# Fitting a minibinder to an NHL repeat protein

How does a small protein grip a surface where oily side chains lie among charged groups and exposed backbone? Covering the oily parts is favorable, but any polar group that loses its water needs a new partner. That is the problem posed by this site on an NHL repeat-containing protein from bdelloid rotifers.

The target sequence, possibly a single domain, is: MGDYHQVTKQSLDDANTITTIAGTNFAGSASNMLNTPYGIFVDNNFNLYVADCGNNRVQFFLFGESEGTTVAGSEAAISFPLSCPTAVTVDGADYLFIVDSGNNRIIKSSAEGFQCVIGCSTAYGSAADQLASPWTLAFDHQGSIFVADTNNGRLQKFDIATNSCGESNHI

The starting minibinder, 69 residues long, is: MKLRAKPVIVSDEIADKALAIMKEFQEKQQNGEQVSQEEAAELQKTLQKFADEADDEGVKFLNIVIIEN

Co-folded model of the target and the binder:
Amino acid sequence: MGDYHQVTKQSLDDANTITTIAGTNFAGSASNMLNTPYGIFVDNNFNLYVADCGNNRVQFFLFGESEGTTVAGSEAAISFPLSCPTAVTVDGADYLFIVDSGNNRIIKSSAEGFQCVIGCSTAYGSAADQLASPWTLAFDHQGSIFVADTNNGRLQKFDIATNSCGESNHI
Amino acid sequence: MKLRAKPVIVSDEIADKALAIMKEFQEKQQNGEQVSQEEAAELQKTLQKFADEADDEGVKFLNIVIIEN
């Protein structure tokens, strides 16, 4: 994958059959291209989300289609700048969680757009509310977020609290 | 949104594996080397495995931030 800018799958019944499902052999920003993609997420309809680090975006591919749509990043319908996103996942409420690694933060989508939820000073640092080049995240069965805080050499757990609060309109 | 940090106790082999992979990523960054997609997937899988087995009562607090919707 280091020399290729594509996402592939391998057939279980046809050993050594490898099928490109997103991207090409060449780095690029066209809708069918990727640049240094990392994390992926496959939804229940087999659609693909790709953290397209080199293009600072998250691409979405409908199952079976080679042309993607930018769902997060400066070119998305609701523009929100990213820097080398390395992971993307979708929660049970269909909201995106994005590891915006180059900005040392975790971003969540909502009905009103995108907001930072962890590391929101964007500072590269080791304080309790800072991250240093986070790489990926995982949810536990209680909805808490575990973050691989890579350049601090630590795993962090963040609890998701249930409360009522006004949505931020941008700070 | 309110942020509240609590230490998380990390004391098992799965957590140690994730930390070792993260150290390799850090070293690649220092050497100008690129992380492969397979290596990135292994870190995510290892972190998910740790998250699945973690017990809040027995976990060393590192940081806990309350995320309000």
């Amino acid at each position: 994958m280091g020399d290729y800018h594509q996402v592939t799958k391998q057939s279980l019944d046809d050993a050594n059959t490898i099928t490109t499902i997103a991207g090409t052999n060449f780095a690029g920003s066209a809708s069918n291209m990727l640049n240094t993609p990392y994390g992926i997420f496959v939804d229940n309809n087999f659609n693909l989300y790709v953290a397209d680090c080199g293009n600072n975006r998250v691409q979405f591919f409908l199952f079976g289609e080679s042309e993607g749509t930018t769902v997060a990043g400066s070119e998305a319908a609701i523009s929100f700048p990213l820097s080398c996103p390395t992971a993307v996942t979708v929660d049970g409420a269909d909201y995106l969680f994005i590891v915006d690694s180059g900005n040392n933060r975790i971003i969540k989508s909502s009905a009103e757009g995108f907001q930072c939820v962890i590391g929101c000073s964007t500072a590269y640092g080791s304080a309790a509310d800072q991250l240093a080049s986070p790489w990926t995240l995982a949810f536990d069965h209680q909805g808490s977020i575990f973050v691989a805080d890579t350049n601090n050499g630590r795993l962090q757990k963040f609890d998701i609290a249930t409360n009522s609060c006004g949505e931020s309109n941008h700070i | 949104m309110k942020l509240r940090a609590k230490p998380v106790i990390v004391s098992d082999e799965i957590a140690d594996k994730a930390l070792a992979i993260m150290k390799e990523f850090q070293e690649k960054q220092q050497n100008g080397e690129q992380v492969s997609q397979e290596e990135a997937a292994e870190l995510q899988k290892t972190l998910q495995k740790f998250a699945d087995e973690a017990d809040d009562e027995g976990v060393k607090f590192l940081n806990i931030v309350i995320i309000e919707n």

All structures and binding effects here come from computation, and none has been measured in a laboratory. Each candidate makes changes to the current lead, the best binder so far.

## 1. Positions 6, 11 and 26

Does changing lysine 6 to methionine, serine 11 to glycine and glutamine 26 to lysine strengthen binding over the starting design? Yes, stronger binding is predicted.

The pose shifts. Met6, in the binder's first strand, gains a backbone hydrogen bond with target Lys157 and rests against Asp159. Lys26, in the first helix, keeps contact with target Asn151 and adds a hydrogen bond to its backbone. Loop position 11 stays clear of the target. No change can be credited alone, and all three carry forward.

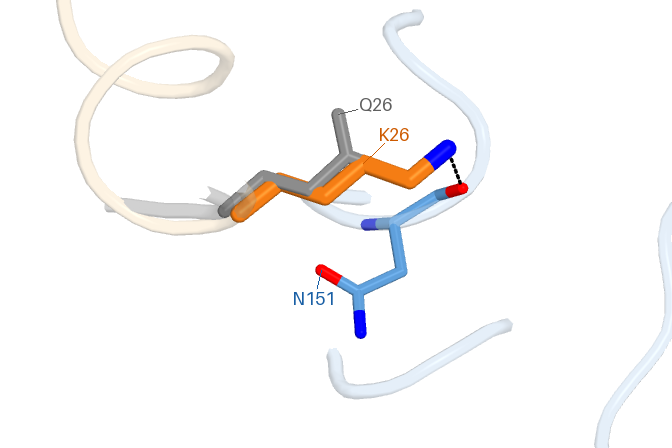
Glutamine 26 to lysine beside target Asn151, with the old side chain gray, the new one orange and the target's residues blue. These views use one predicted model apiece and draw its polar contacts as dashes; only those that persist from model to model count as bonds in the text.

## 2. Positions 22 and 55

Does changing methionine 22 to glutamate and aspartate 55 to phenylalanine compromise recognition? Yes, predicted recognition suffers severely.

In the current lead, Met22 nestles against target residues 148 to 150 and 153 to 155, while Asp55, in the second helix, hydrogen-bonds to target His141 and Gln142. The candidate has no reliable pose and is dropped. Burying a charge, losing those bonds, or both could be responsible.

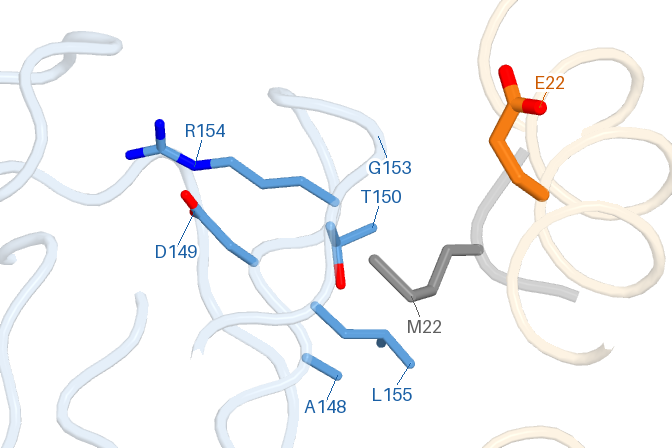
Methionine 22 to glutamate, overlaid on the earlier pose near target Ala148, Asp149 and Leu155.

## 3. Positions 8 and 64

What is changing valine 8 to threonine and isoleucine 64 to valine likely to do to binding? Likely nothing, the prediction says.

As the pose shifts, strand position 8 loses its contact with target Leu155. Loop position 64, previously free, pairs with the backbone of target Lys157 and touches Asp159. Loss and gain may cancel, and the current lead stays.

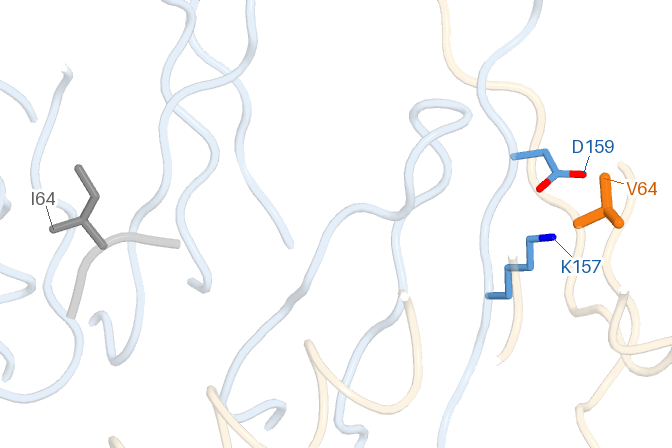
Isoleucine 64 to valine near target Lys157 and Asp159, with the old binder overlaid on the new pose.

## 4. Positions 66 and 68

Does changing isoleucine 66 to valine and glutamate 68 to lysine bring stronger binding? No; computed binding matches the current lead's.

Neither of these second-strand positions touches the target steadily, before or after, which may explain the indifference. Binder Met1 loses contact with target Val117. Neither change is kept.

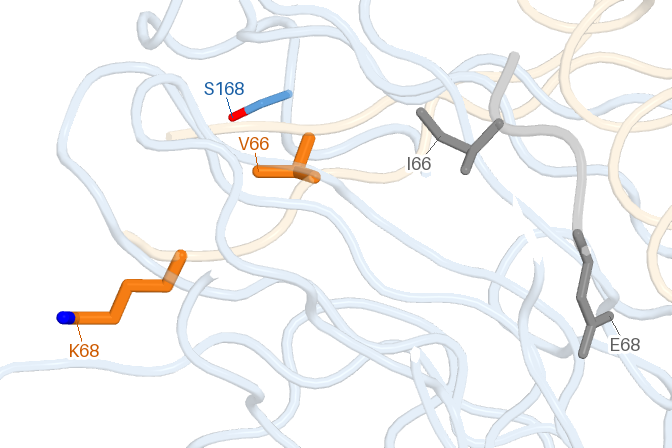
Isoleucine 66 to valine and glutamate 68 to lysine, with target Ser168 and the old binder overlaid on the new pose.

## 5. Position 66

Does changing isoleucine 66 to glutamate compromise recognition? No, modelled recognition improves.

Glu66 reaches target Ala161, whereas isoleucine has no lasting contact. This lone change earns the credit and is kept. No salt bridge appears, so the benefit may come from the added contact or from a polar side chain suiting the interface's edge.

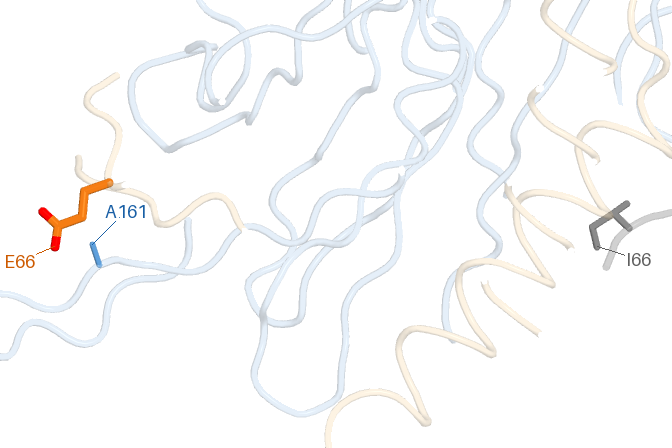
Isoleucine 66 to glutamate beside target Ala161, with the old binder overlaid on the new pose.

## 6. Position 3

What is changing leucine 3 to tryptophan likely to do? Binding is expected to stay about the same.

In the first strand, leucine touches target Ile118 and Phe158. Tryptophan keeps Phe158 and trades Ile118 for Val117, Ile145, Asp159 and Ile160. Touching more residues need not mean a better fit, and leucine stays.

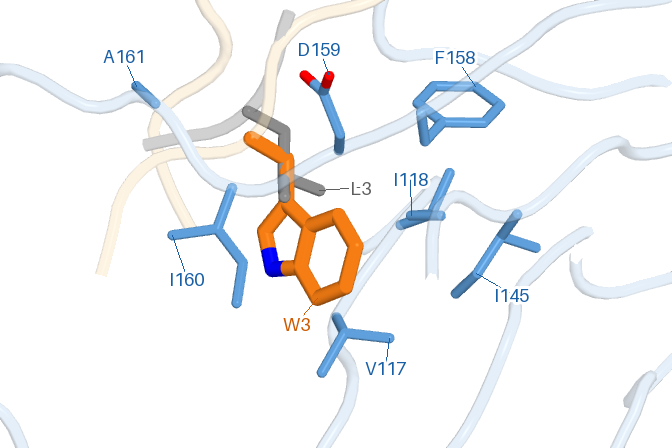
Leucine 3 to tryptophan among target Val117, Ile118, Ile145, Phe158 and Ile160.

## 7. Positions 7 and 36

Does changing proline 7 to glutamate and serine 36 to threonine bring stronger binding? Yes, computed binding strengthens.

Pro7 only grazes target Leu155 and Gln156, while Glu7 lies against Arg154. Loop residue Thr36 newly brushes target Tyr38. Binder Leu3, Val8 and Ile67 also gain contacts with target Asp159, Phe146 and Ala128, respectively. Removing proline may let the strand settle, and an acid suits a neighboring arginine, though neither change is tested alone. Both are kept.

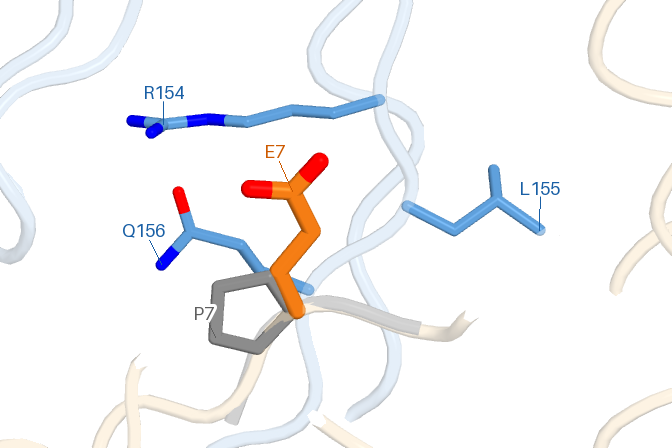
Proline 7 to glutamate beside target Arg154, Leu155 and Gln156.

## 8. Positions 7 and 44

Does changing glutamate 7 to phenylalanine and glutamine 44 to phenylalanine compromise recognition? Yes, the predicted loss is large.

Beforehand, Glu7 meets target Arg154, and Gln44, in the second helix, skims target Thr136 and Leu137. Afterward, the binder cannot be placed with confidence. One or both rings may be too bulky, and the pair is discarded.

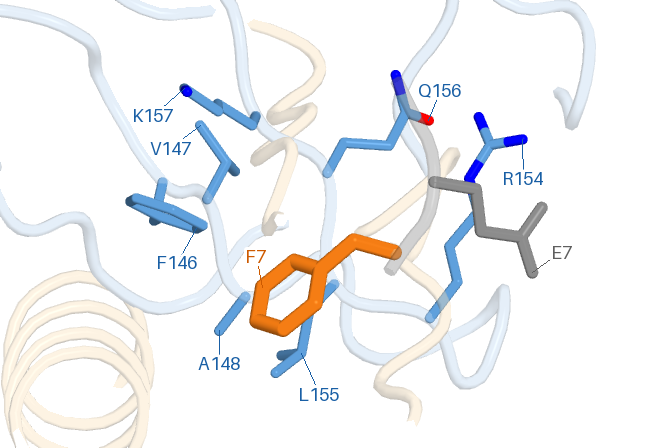
Glutamate 7 to phenylalanine, overlaid on the earlier pose near target Phe146, Arg154 and Leu155.

## 9. Positions 19 and 54

What should changing leucine 19 to isoleucine and alanine 54 to serine do to binding? Likely nothing, by computation.

In the first helix, Leu19 rests on target Arg154 and Leu155, whereas isoleucine only grazes Gly153 and Leu155. Position 54 touches target Phe146 either way. Binder Met22 loses some contacts while Leu43 gains target Ala148, perhaps compensating. The current lead stays.

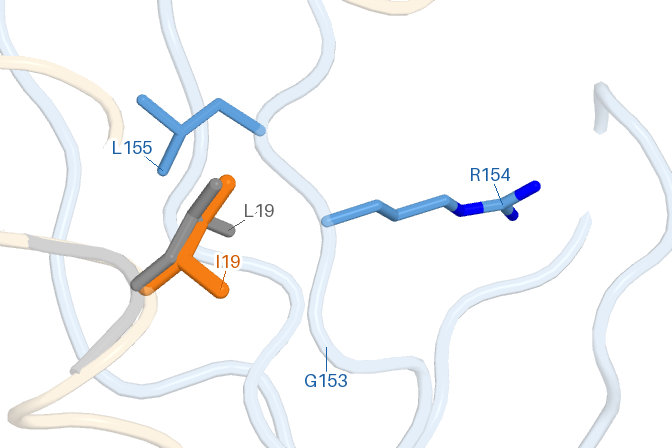
Leucine 19 to isoleucine beside target Gly153, Arg154 and Leu155.

## 10. Position 25

Does changing phenylalanine 25 to isoleucine bring stronger binding? No; predicted binding is level with the current lead's.

This first-helix position keeps target Trp135 and adds Thr150, suggesting that a ring is unnecessary. Binder Leu43 gains target Ala148, but binder Gln29 loses its hydrogen bond to target Asn151. The candidate is set aside.

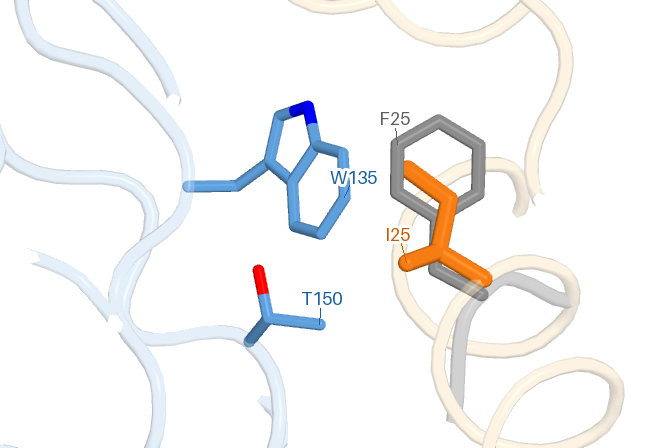
Phenylalanine 25 to isoleucine beside target Trp135 and Thr150.

## 11. Positions 1 and 10

Does changing methionine 1 to leucine and valine 10 to proline compromise recognition? No, recognition is predicted to improve.

Position 1 touches target Ile160 either way, and loop position 10 remains without a steady partner. Binder Asp52 gains a backbone hydrogen bond to target His141, while binder Asp55 and Leu3 lose contacts. These exchanges do not clearly explain the gain, though proline might stiffen the loop. Both changes carry forward.

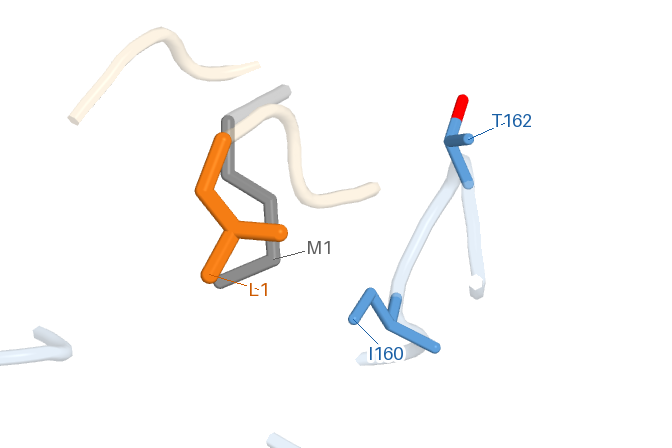
Methionine 1 to leucine near target Ile160 and Thr162.

## 12. Positions 22 and 48

What is changing methionine 22 to glutamine and glutamine 48 to threonine likely to do? Modelled binding hardly moves.

Gln22 packs less widely than methionine but hydrogen-bonds to target Asp149, Thr150 and Arg154, mostly through their backbone. In the second helix, Thr48 loses glutamine's bond to the backbone of target Phe139 and scarcely reaches Ala138. The effects may offset, and neither change is kept. Tolerance of neutral glutamine hints that charge is a problem in candidate 2.

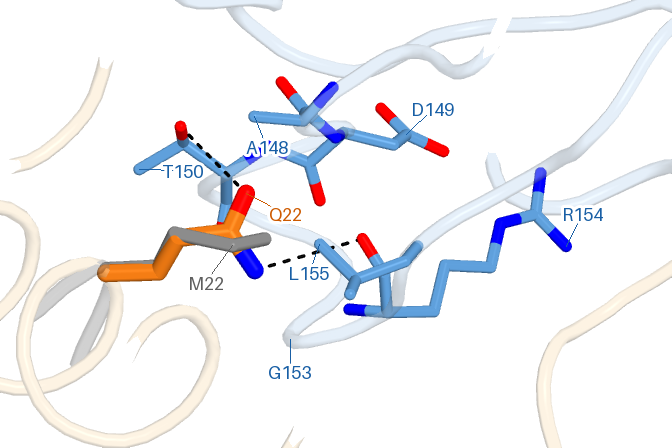
Methionine 22 to glutamine among target Ala148, Asp149, Thr150 and Arg154.

## 13. Positions 6 and 26

Does changing methionine 6 to lysine and lysine 26 to glutamate bring stronger binding? No; computed binding is about equal.

Lys6 preserves the backbone bond with target Lys157 and forms a salt bridge with Asp159, but sits near Lys157's like charge. Glu26 touches target Asn151 without the hydrogen bond, and binder Arg4 loses packing against target Asp159. Gains and losses seem to balance, so the current lead stays.

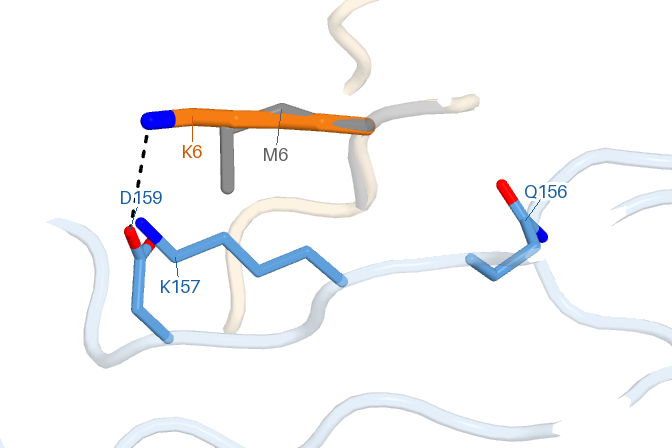
Methionine 6 to lysine beside target Gln156, Lys157 and Asp159.

## 14. Positions 25 and 62

Does changing phenylalanine 25 to isoleucine and leucine 62 to lysine compromise recognition? No, computed recognition improves.

Ile25 again adds target Thr150 to Trp135, while loop position 62 has no steady contact either way. Binder Glu7 gains a salt bridge with target Arg154, although binder Gln29, Ala54 and Val65 lose contacts. Since Ile25 alone is neutral in candidate 10, Lys62 or the combination may act indirectly. Both are kept.

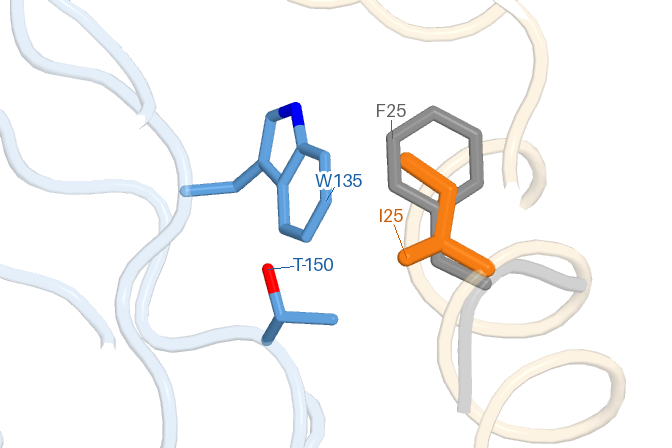
Phenylalanine 25 to isoleucine with target Trp135 and Thr150.

## 15. Positions 8 and 40

What is changing valine 8 to arginine and alanine 40 to tyrosine likely to do to binding? Diminish it greatly, the prediction says.

Val8 touches target Phe146 and Leu155 and pairs with the latter's backbone; arginine retains only a glancing contact with Leu155. In the second helix, Tyr40 keeps target Tyr38 and Trp135 and adds contacts, including a hydrogen bond to Thr136, yet binder Leu43 loses Trp135. Charge on an oily patch, crowding by tyrosine, or both may be to blame. Neither is kept.

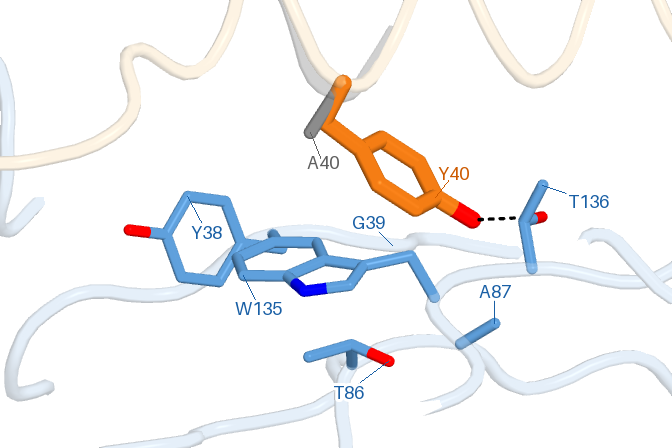
Alanine 40 to tyrosine among target Tyr38, Thr86, Trp135 and Thr136.

## 16. Position 54

Does changing alanine 54 to valine bring stronger binding? No; predicted binding matches the current lead's.

Valine sits against target Phe146, which alanine now only brushes, but binder Asp52 loses packing against target His141. As with serine, this second-helix position seems to tolerate a slightly larger side chain. Alanine stays.

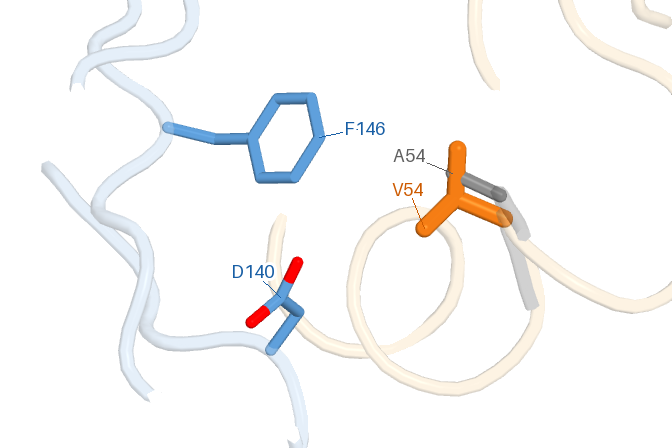
Alanine 54 to valine near target Asp140 and Phe146.

## What this target wants

Candidate 14 is the best design, predicted to bind far better than the start, with a confidently modelled interface. Its sequence is: LKLRAMEVIPGDEIADKALAIMKEIKEKQQNGEQVTQEEAAELQKTLQKFADEADDEGVKFKNIVEIEN

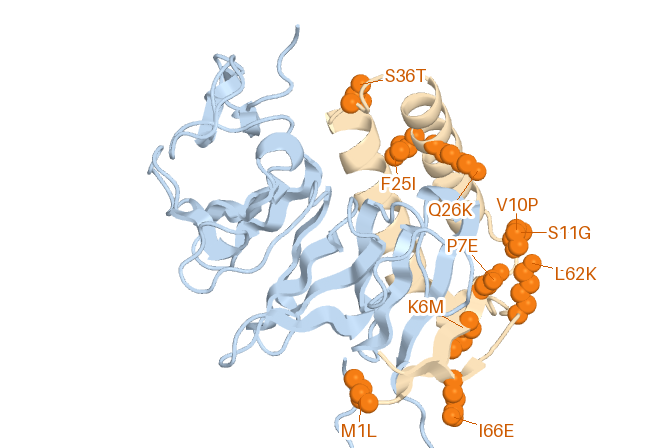
The final complex, with the target pale blue, the binder pale orange and side chains that differ from the start as orange spheres.

The predictions favor a first strand whose positions 2, 4, 6 and 8 pair with the backbone of target Ala161, Asp159, Lys157 and Leu155. Complementary charges line it, with binder Arg4 meeting target Asp159 and binder Glu7 meeting target Arg154.

They also favor a nonpolar core. Binder Val8, Leu47 and Phe50 cover target Phe146 and Leu155, while binder Ile25, Val35, Ala40 and Leu43 surround target Trp135. Position 22 suits a flexible, uncharged side chain, and glutamate suits position 66 at the edge.

Extra bulk at positions 3 and 54 brings no predicted gain. The large losses all involve paired changes, so the warnings are tentative: the predictions favor avoiding charge at binder positions 8 and 22, and aromatic rings at 7, 40, 44 and 55.